The target is 2-amino-4-hydroxy-6-hydroxymethyldihydropteridine diphosphokinase from Ligilactobacillus.

Target sequence: MKEINIVYLSLGTNLGNKVLNLKKIIKAFEDDPQIEILKKSSVFETSPVGGIEQDNFYNMVIKICTTYSPNELLKVIHLIEKQLKRIRNIRWGPRTADIDMLTFNNQEISTSCLKIPHPEMLNRLFVLKPLLEITHSAFYSYEKLKQAEKKILQNDDQKIINKGALK

Starting antibody Fv, numbered sequentially along each chain: VH: QVQLVESGGGLVQPGGSLRLSCAASGLTIIIRAMNWVRQAPGKGLEWVSVIYIAGSTYYADSVKGRFTISRHNSKNTLYLEMNSLRPEDTAVYYCARAVGQLRARLDVWGQGTTVTVSS VL: DIQLTQSPSSLSASVGDRVTITCQASQDISKYLNWYQQKPGKAPKLLIYDANKLETGVPSRFSASGSGTDFTFTISSLQPEDIATYYCQHGYFTSPNPLTFGGGTKVEIK

A model of the two together, with the target as the first chain:
């Protein structure tokens, strides 16, 4: 019997029809028989950083259960991003799909290809807001998430708008 | 329109080998869980093998060690390499796409290709 | 390993008759049972999934119900084109043997 793993994923896009792009990512996970989506956050809109002119990002977080190992899931993520034509030339440029693994069970993973928990999880309001929306006090790092959100809201210019559920 | 077309079946002697192909159109096989299911003459359906999206493979006990499932991404083709064939491997072989959120159903099937193993 | 037992193995009925086929699982499988139709010389076709959900394009005379270990499949008014063998199927992708089929039920017209 394969072990079932609980994973949180951050999904983002700032290119083209952003709602449609998020729907395509969700569909790709729904079409994978080794994945079941358990919860979806609201969609949040955020401003791009730096001096690069581009559209705002739409971001959300999903909770899944899966029979994939961490490395297998990373492969699947890369296949989905490639199929949706992720643009890699510009670090802050337009993106059709950006999928980040935030947590994998309660594991700590640090390889050349994968760091879990995601190293920016506590630094990005567009991760923290949707993640807090679909977690609760029993979540392993819940108090760290709340402390990080409070710190950012007090000391950082990150702006975020809740756009509601993905329609 | 989604379509799966099997080929490569034929008559082979016991101990022989065959490679079955399943050409896909209207779907991309590297982002799907793909299966082989077989049906012996006058018998029911028997699952044979699966290749998952991440590339892991699993086999029914009756074929483990003798059959290999694989895919060619640029050709959008699924394969079943069958070695050390036995008379009980005689069947129509179907390729099929599996969907479901951890629950498996087969929503798209090919027409099948016939393998006959006899001396 | 989960085993699926279909009953009856075959049946004959008249056009317009109500036909009922049963599938019994060797252990509780919740609602995770699917039904397929296989016409002579053709590949199987998915009709119903997750115990009672009709696949797109399937006529409404087909229905199914059940949960746990006992499942039923019904054709409310048998048509000539419904001559086929019907299979129940269960599968989890957590199992090394992810797909299990019932033995089939052959439906014929009197």
């Amino acid at each position: 019997m394969k072990e079932i793993n609980i994973v949180y994923l951050s999904l983002g896009t700032n290119l083209g029809n952003k709602v449609l792009n998020l729907k395509k990512i969700i569909k790709a996970f729904e079409d994978d028989p080794q994945i079941e989506i358990l919860k979806k956050s609201s969609v949040f809109e955020t401003s791009p950083v730096g001096g690069i002119e581009q559209d705002n990002f739409y971001n959300m977080v999903i909770k899944i259960c899966t029979t994939y190992s961490p490395n297998e899931l990373l492969k699947v993520i890369h296949l989905i991003e490639k199929q949706l034509k992720r643009i890699r030339n510009i670090r802050w440029g337009p993106r059709t799909a950006d999928i980040d693994m935030l947590t994998f069970n309660n594991q700590e993973i640090s390889t050349s290809c994968l760091k879990i928990p995601h190293p920016e999880m506590l630094n990005r309001l567009f991760v923290l807001k949707p993640l807090l929306e679909i977690t609760h006090s029993a979540f392993y790092s819940y108090e760290k998430l709340k402390q990080a959100e409070k710190k950012i809201l007090q000391n950082d210019d990150q702006k975020i708008i809740n756009k509601g559920a993905l329609k | 329109q989604v379509q799966l077309v099997e080929s490569g079946g034929g008559l082979v002697q016991p101990g022989g080998s065959l490679r079955l192909s399943c050409a896909a159109s209207g779907l991309t096989i590297i982002i799907r869980a793909m299966n082989w299911v077989r049906q012996a003459p006058g018998k029911g359906l028997e699952w044979v093998s699966v290749i998952y999206i991440a590339g892991s493979t699993y086999y029914a006990d009756s074929v483990k060690g003798r059959f290999t499932i694989s895919r060619h991404n640029s050709k959008n083709t699924l394969y079943l390499e069958m070695n050390s064939l036995r008379p009980e491997d005689t069947a129509v072989y179907y390729c099929a796409r599996a969907v479901g959120q951890l629950r498996a159903r087969l929503d798209v099937w090919g027409q099948g290709t016939t393998v006959t193993v006899s001396s | 390993d989960i085993q699926l037992t279909q009953s009856p193995s075959s049946l004959s009925a008249s056009v317009g008759d109500r036909v009922t086929i049963t599938c019994q699982a060797s252990q509780d499988i919740s609602k995770y049972l699917n039904w397929y139709q296989q016409k002579p010389g053709k590949a199987p076709k998915l009709l119903i999934y997750d115990a009672n959900k009709l696949e797109t394009g399937v006529p409404s005379r087909f229905s199914a119900s059940g949960s746990g270990t006992d499942f039923t499949f019904t054709i409310s008014s048998l048509q000539p084109e419904d001559i086929a063998t019907y299979y129940c199927q269960h599968g989890y992708f957590t199992s090394p043997n992810p797909l299990t089929f019932g033995g089939g039920t052959k439906v014929e017209i009197k």

Every structure and effect on binding here comes from computation rather than experiment.

## Step 1: light-chain Pro96

Light-chain p.Pro96Lys replaces a CDR-L3 proline that only grazes the target's Met1. Predicted affinity falls far below that of the starting design, and the variant has no reliable placement on the target. So faint a contact hardly explains the loss, but proline's rigid ring may help shape the loop.

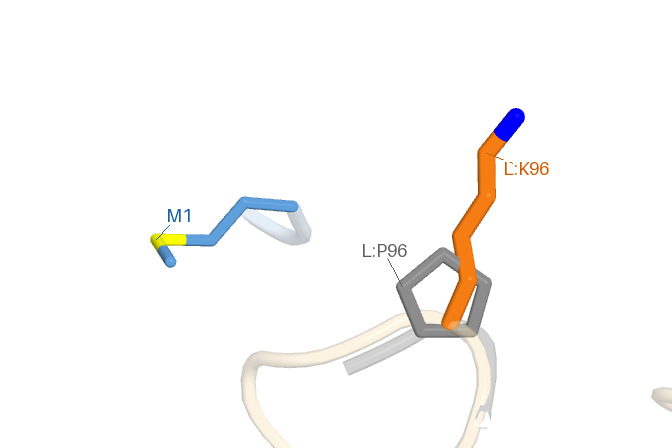
Light-chain p.Pro96Lys near target Met1, with the old side chain gray, the new one orange and the target residue blue. Each close-up shows one of several predicted models, with close polar atoms joined by dashes; only those that persist from model to model count as bonds in the text.

## Step 2: heavy-chain Ile30

Heavy-chain p.Ile30Pro changes a CDR-H1 residue resting on Leu79, in a target helix. The variant shows greatly reduced predicted binding compared with the start. No convincing complex emerges, perhaps because proline restricts the backbone and bends the loop away from this hydrophobic contact.

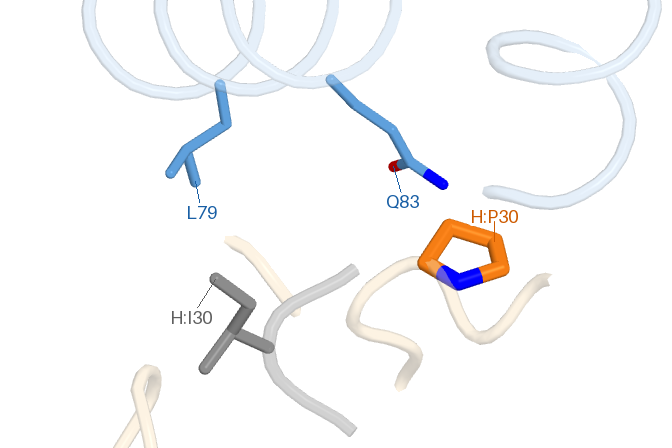
Heavy-chain p.Ile30Pro laid onto the earlier design's pose, with target Leu79 and Gln83.

## Step 3: heavy-chain Leu106

The change is heavy-chain p.Leu106Phe, at a CDR-H3 position with no lasting target contact. The predicted hold is tighter, making this the best design so far.

Phe106 makes no steady contact either, but others appear: heavy-chain Tyr52, Val99 and Gln101 now lean on target Pro33, Asp31 and Glu30, respectively. The larger ring may act from within the antibody, settling the loops against the target.

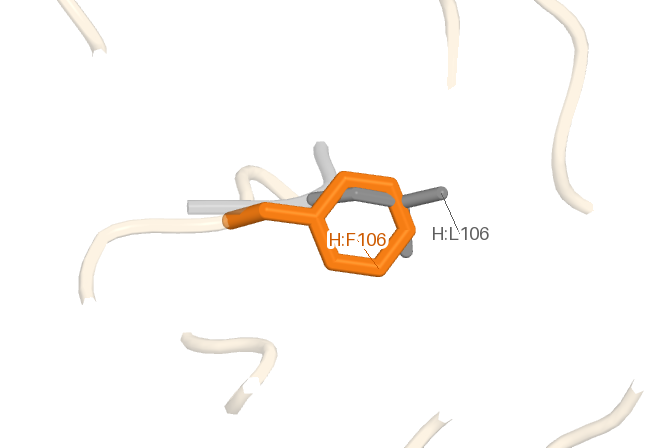
Heavy-chain p.Leu106Phe, with no target residue close enough to draw.

## Step 4: heavy-chain Tyr58 and Leu102

Heavy-chain p.Tyr58Met + p.Leu102Tyr alters two loops. In CDR-H2, Tyr58 lies against target Lys2 and hydrogen-bonds to it. In CDR-H3, Leu102 shares a backbone-to-backbone hydrogen bond with target Pro33 and nestles against Gln34, Ile35, Glu36 and Cys65.

The pair is predicted to leave the antibody much weaker than the best design so far. Its position on the target becomes uncertain. Methionine lacks tyrosine's hydroxyl, and a ring may crowd leucine's site, but neither substitution can be singled out.

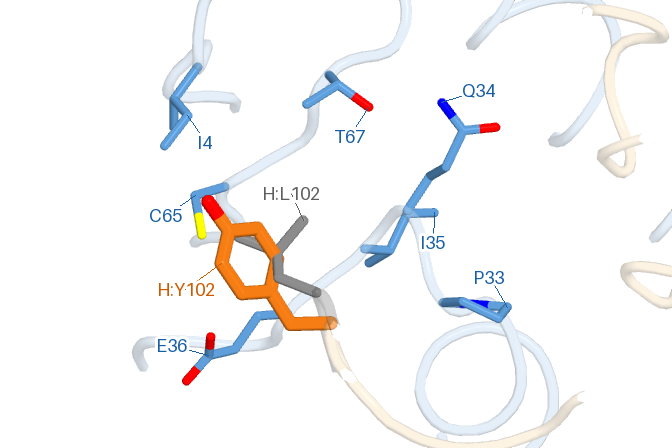
Heavy-chain p.Leu102Tyr among target residues including Pro33, Gln34, Ile35, Glu36 and Cys65.

## Step 5: heavy-chain Tyr52

Let's talk about heavy-chain p.Tyr52Arg, which removes a CDR-H2 ring lying on target Pro33 and Gln34. It badly hurts predicted binding.

Arg52 meets target Glu36 and forms a salt bridge, but the antibody now sits differently. The charge pair probably cannot make up for losing the original fit against the target loop.

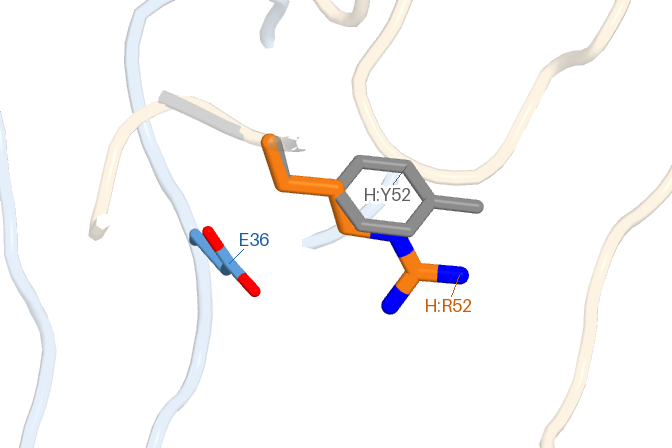
Heavy-chain p.Tyr52Arg beside target Glu36, with the old binder laid onto the new pose.

## Step 6: light-chain Leu99

Next is light-chain p.Leu99Ile, in CDR-L3, where leucine has no consistent contact with the target. Predicted binding worsens, so leucine stays. Isoleucine has none either, leaving the result unexplained by contacts. Branching closer to the backbone might disturb the antibody's own packing.

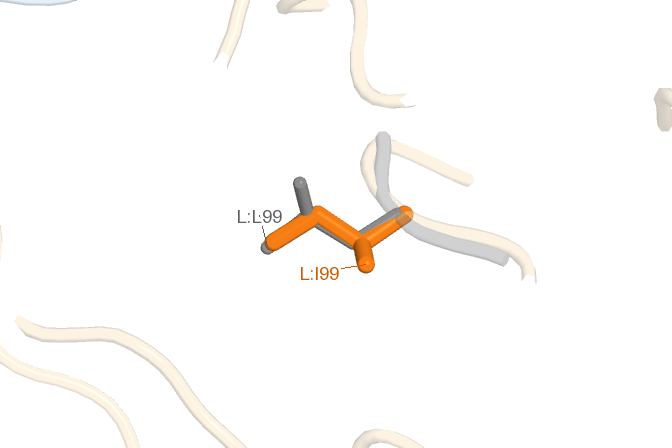
Light-chain p.Leu99Ile, with no target residue near enough to show.

## Step 7: heavy-chain Ile30 and light-chain Tyr92

Heavy-chain p.Ile30Val + light-chain p.Tyr92Lys trims the side chain on target Leu79 and replaces a CDR-L3 tyrosine with no steady target contact. Predicted affinity improves over the best design so far, and both substitutions carry forward.

Val30 still reaches Leu79, while Lys92 gains no stable partner on the target. Unlike proline, valine preserves isoleucine's branched shape and backbone preferences, which may be why it fits. The contacts don't reveal which substitution brings the gain.

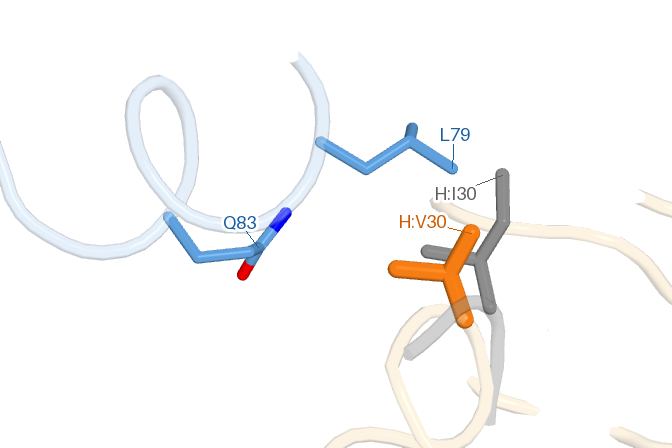
Heavy-chain p.Ile30Val beside target Leu79 and Gln83.

## Step 8: heavy-chain Leu102 and light-chain Phe93

Heavy-chain p.Leu102Lys + light-chain p.Phe93Gln makes two hydrophobic positions polar. Leu102 engages target Pro33 through Glu36 and Cys65, while Phe93, in CDR-L3, covers target Pro33 and Gln34.

This variant shows sharply reduced binding in the prediction, with no dependable bound arrangement. Burying polar groups without partners is costly, a plausible problem for either substitution.

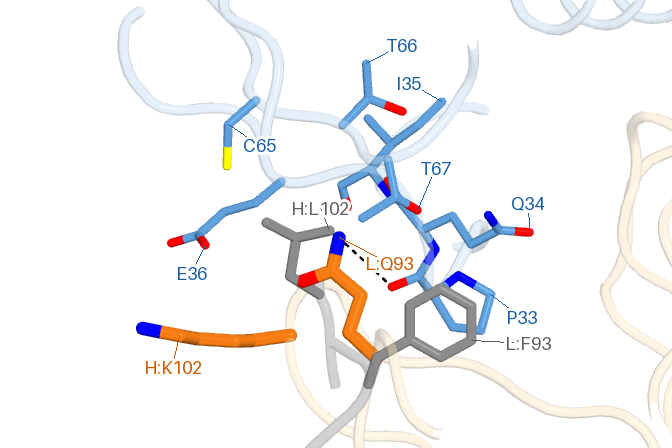
Heavy-chain p.Leu102Lys + light-chain p.Phe93Gln, with target Pro33 through Glu36 and Cys65 through Thr67.

## Step 9: heavy-chain Tyr52 and Gly100

The change is heavy-chain p.Tyr52Thr + p.Gly100Tyr. Tyr52 rests on target Pro33 and Gln34, and Gly100, in CDR-H3, skims target Glu30 through Pro33 and Ile35. The modelled hold becomes far looser.

The antibody finds no clear place to sit. Losing one ring, forcing another into a narrow space, or both could be responsible.

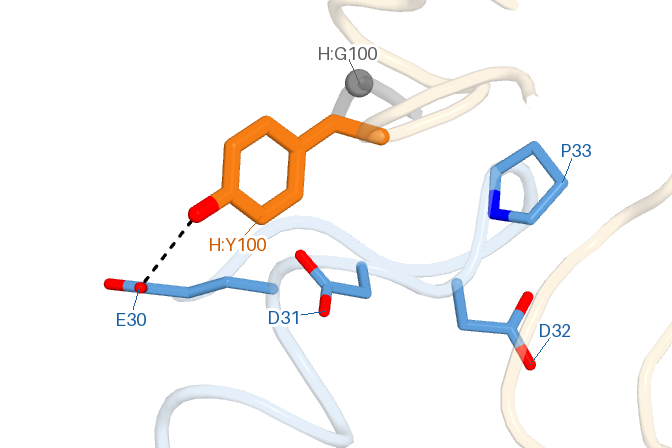
Heavy-chain p.Gly100Tyr with target Glu30, Asp31, Asp32 and Pro33.

## Step 10: heavy-chain Gly100 to valine

Heavy-chain p.Gly100Val changes only the glycine that brushes the target around Glu30. It is expected to make the antibody far less able to bind than the best design so far.

No trustworthy complex results, even with heavy-chain Tyr52 intact. Glycine's light touch may mean that the backbone passes too close to leave room for a bulky side chain.

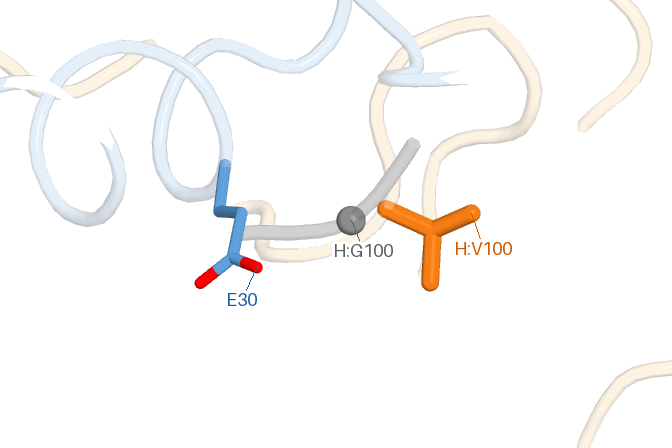
Heavy-chain p.Gly100Val beside target Glu30.

## Step 11: heavy-chain Gly100 to isoleucine

Now consider heavy-chain p.Gly100Ile, at the same glancing contact. It also hurts predicted binding severely and leaves the placement unresolved. Crowding fits all three replacements, though the loop could equally need a backbone turn that glycine makes most easily.

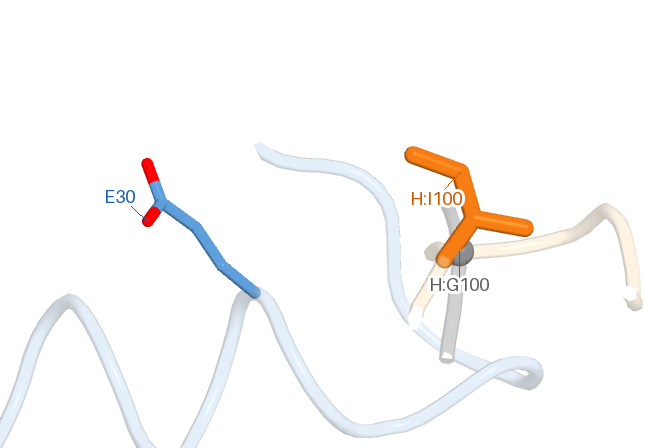
Heavy-chain p.Gly100Ile beside target Glu30.

## Step 12: heavy-chain Ala54

Here it is heavy-chain p.Ala54Val, enlarging a CDR-H2 residue tucked against target Tyr68 and Glu72. Computed binding worsens greatly, and no bound position is well supported. Alanine's methyl group probably fills the available space between the target's loop and helix.

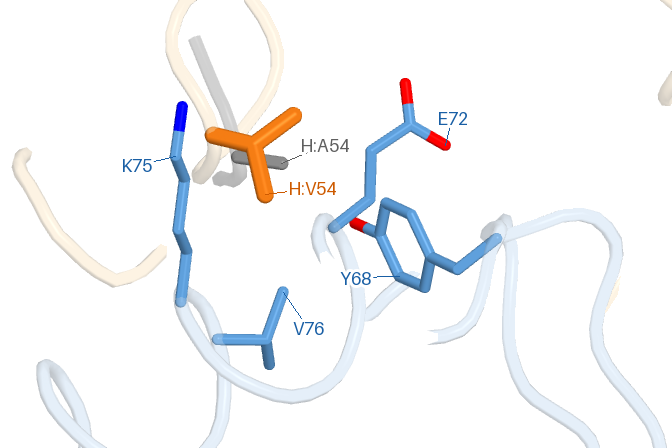
Heavy-chain p.Ala54Val with target Tyr68, Glu72, Lys75 and Val76.

## Step 13: heavy-chain Gln101

Heavy-chain p.Gln101Tyr replaces a CDR-H3 glutamine that touches target Glu30 and Glu36 and hydrogen-bonds to the backbone of target Ile37. Predicted affinity declines steeply from the best design so far.

The complex is too uncertain to assign new contacts. A rigid phenol ring likely cannot reach the target strand's backbone as a slender, flexible amide does.

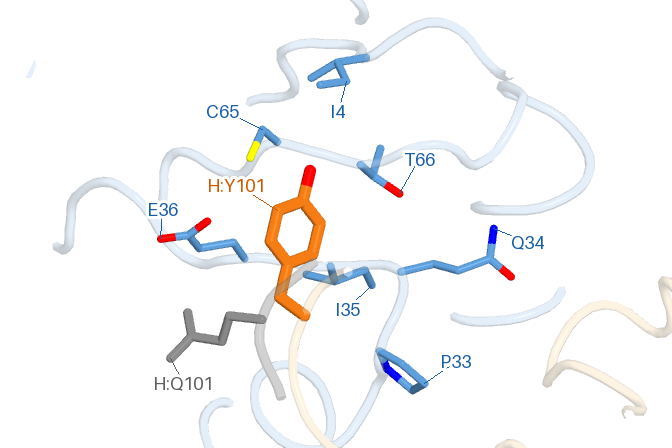
Heavy-chain p.Gln101Tyr with target residues including Pro33, Gln34, Ile35 and Glu36.

## Step 14: heavy-chain Arg32

Heavy-chain p.Arg32Asn replaces a CDR-H1 arginine that forms a salt bridge with target Asp31. The variant shows improved predicted binding and becomes the best design so far.

Asn32 has no persistent target contact, so the contacts don't explain the gain. One possibility is that the bridge returns less than it costs to immobilize a long, charged side chain and strip away its water.

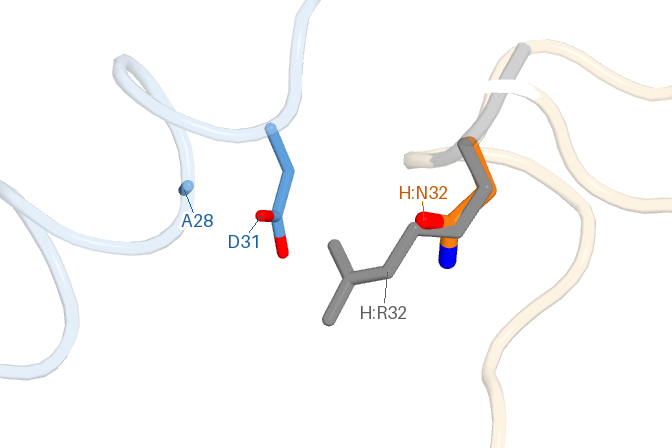
Heavy-chain p.Arg32Asn with target Ala28 and Asp31.

## Step 15: heavy-chain Tyr52 and Leu102

The change is heavy-chain p.Tyr52Phe + p.Leu102Pro. Tyr52 now rests on target Gln34, while Leu102 keeps its backbone hydrogen bond to target Pro33 and lies along Gln34 through Glu36. The predicted grip is much looser.

Phe52 touches target Pro33 and Gln34, but Pro102 retains only Glu36. Heavy-chain Gln101 picks up target Ile35, and light-chain Phe93 loses target Gln34. Proline has no backbone NH to donate, which makes it the likelier cause, although neither substitution is tested alone.

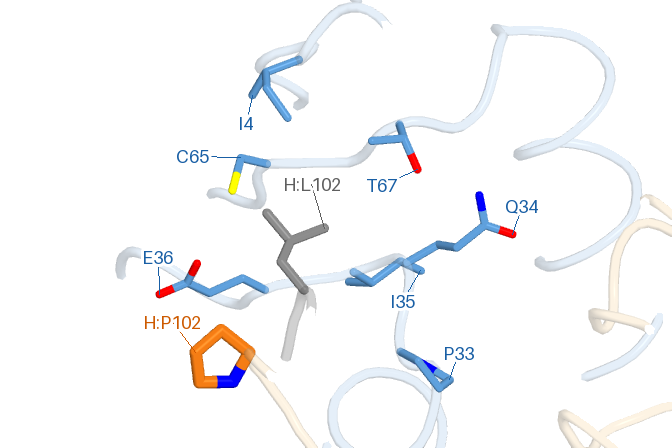
Heavy-chain p.Leu102Pro with target residues including Pro33, Gln34, Ile35 and Glu36.

## Step 16: heavy-chain Leu102

Heavy-chain p.Leu102Phe puts a ring in place of the leucine lying along target Pro33 through Glu36. It is predicted to render binding far weaker than in the best design so far.

Phe102 keeps the backbone bond and touches target Ile4, Pro33, Gln34, Glu36 and Cys65 through Thr67. However, it no longer lies against Ile35, and heavy-chain Gln101 loses its hydrogen bond to target Ile37. The extra bulk seems to buy wider contact by displacing a useful neighbour.

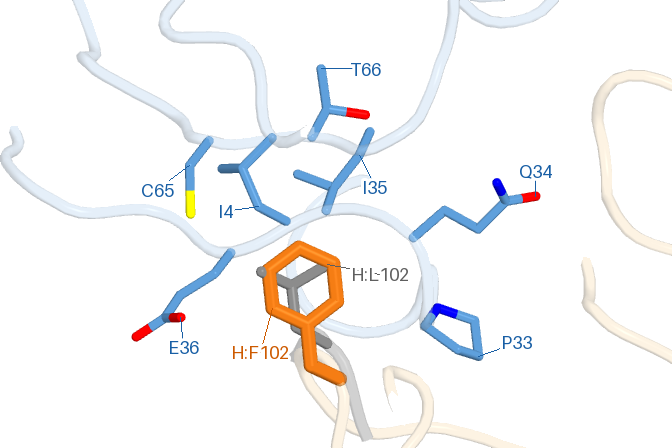
Heavy-chain p.Leu102Phe with target Ile4, Pro33 through Glu36, Cys65 and Thr66.

## What this target wants

The best design overall comes from step 14 and carries heavy-chain p.Ile30Val + p.Arg32Asn + p.Leu106Phe with light-chain p.Tyr92Lys. It is predicted to bind far better than the start, with a confidently modelled interface.

Final sequence: VH: QVQLVESGGGLVQPGGSLRLSCAASGLTIVINAMNWVRQAPGKGLEWVSVIYIAGSTYYADSVKGRFTISRHNSKNTLYLEMNSLRPEDTAVYYCARAVGQLRARFDVWGQGTTVTVSS VL: DIQLTQSPSSLSASVGDRVTITCQASQDISKYLNWYQQKPGKAPKLLIYDANKLETGVPSRFSASGSGTDFTFTISSLQPEDIATYYCQHGKFTSPNPLTFGGGTKVEIK

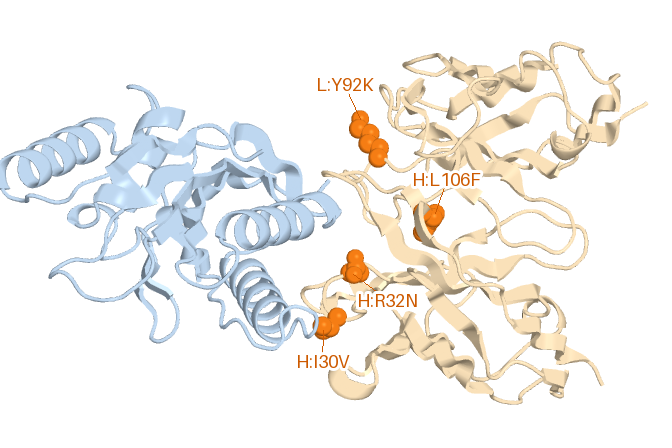
The final complex, with the target pale blue, the binder pale orange and side chains that differ from the start as orange spheres.

The predictions favor a close fit to target Glu30 through Ile37. Heavy-chain CDR-H3 supplies it with a tiny Gly100, a Gln101 that hydrogen-bonds to the strand, and a medium-sized hydrophobic Leu102 whose backbone pairs with target Pro33. Aromatic rings at heavy-chain Tyr52 and light-chain Phe93 cover the same target loop, and heavy-chain Tyr58 hydrogen-bonds to target Lys2.

Along the target helix from Glu72 to Gln83, they favor a small heavy-chain Ala54 and retain branched hydrophobic residues at heavy-chain positions 30, 31 and 53. Away from direct contact, they prefer heavy-chain Phe106 and Asn32, and keep light-chain Leu99 along with the peripheral Pro96.

They argue against bulk at heavy-chain positions 54 and 100, aromatic rings at 101 and 102, arginine at 52, and proline at 30 and probably 102. Here, an extra salt bridge or wider contact appears to matter less than preserving the fit of the loops and their hydrogen bonds to the target's backbone.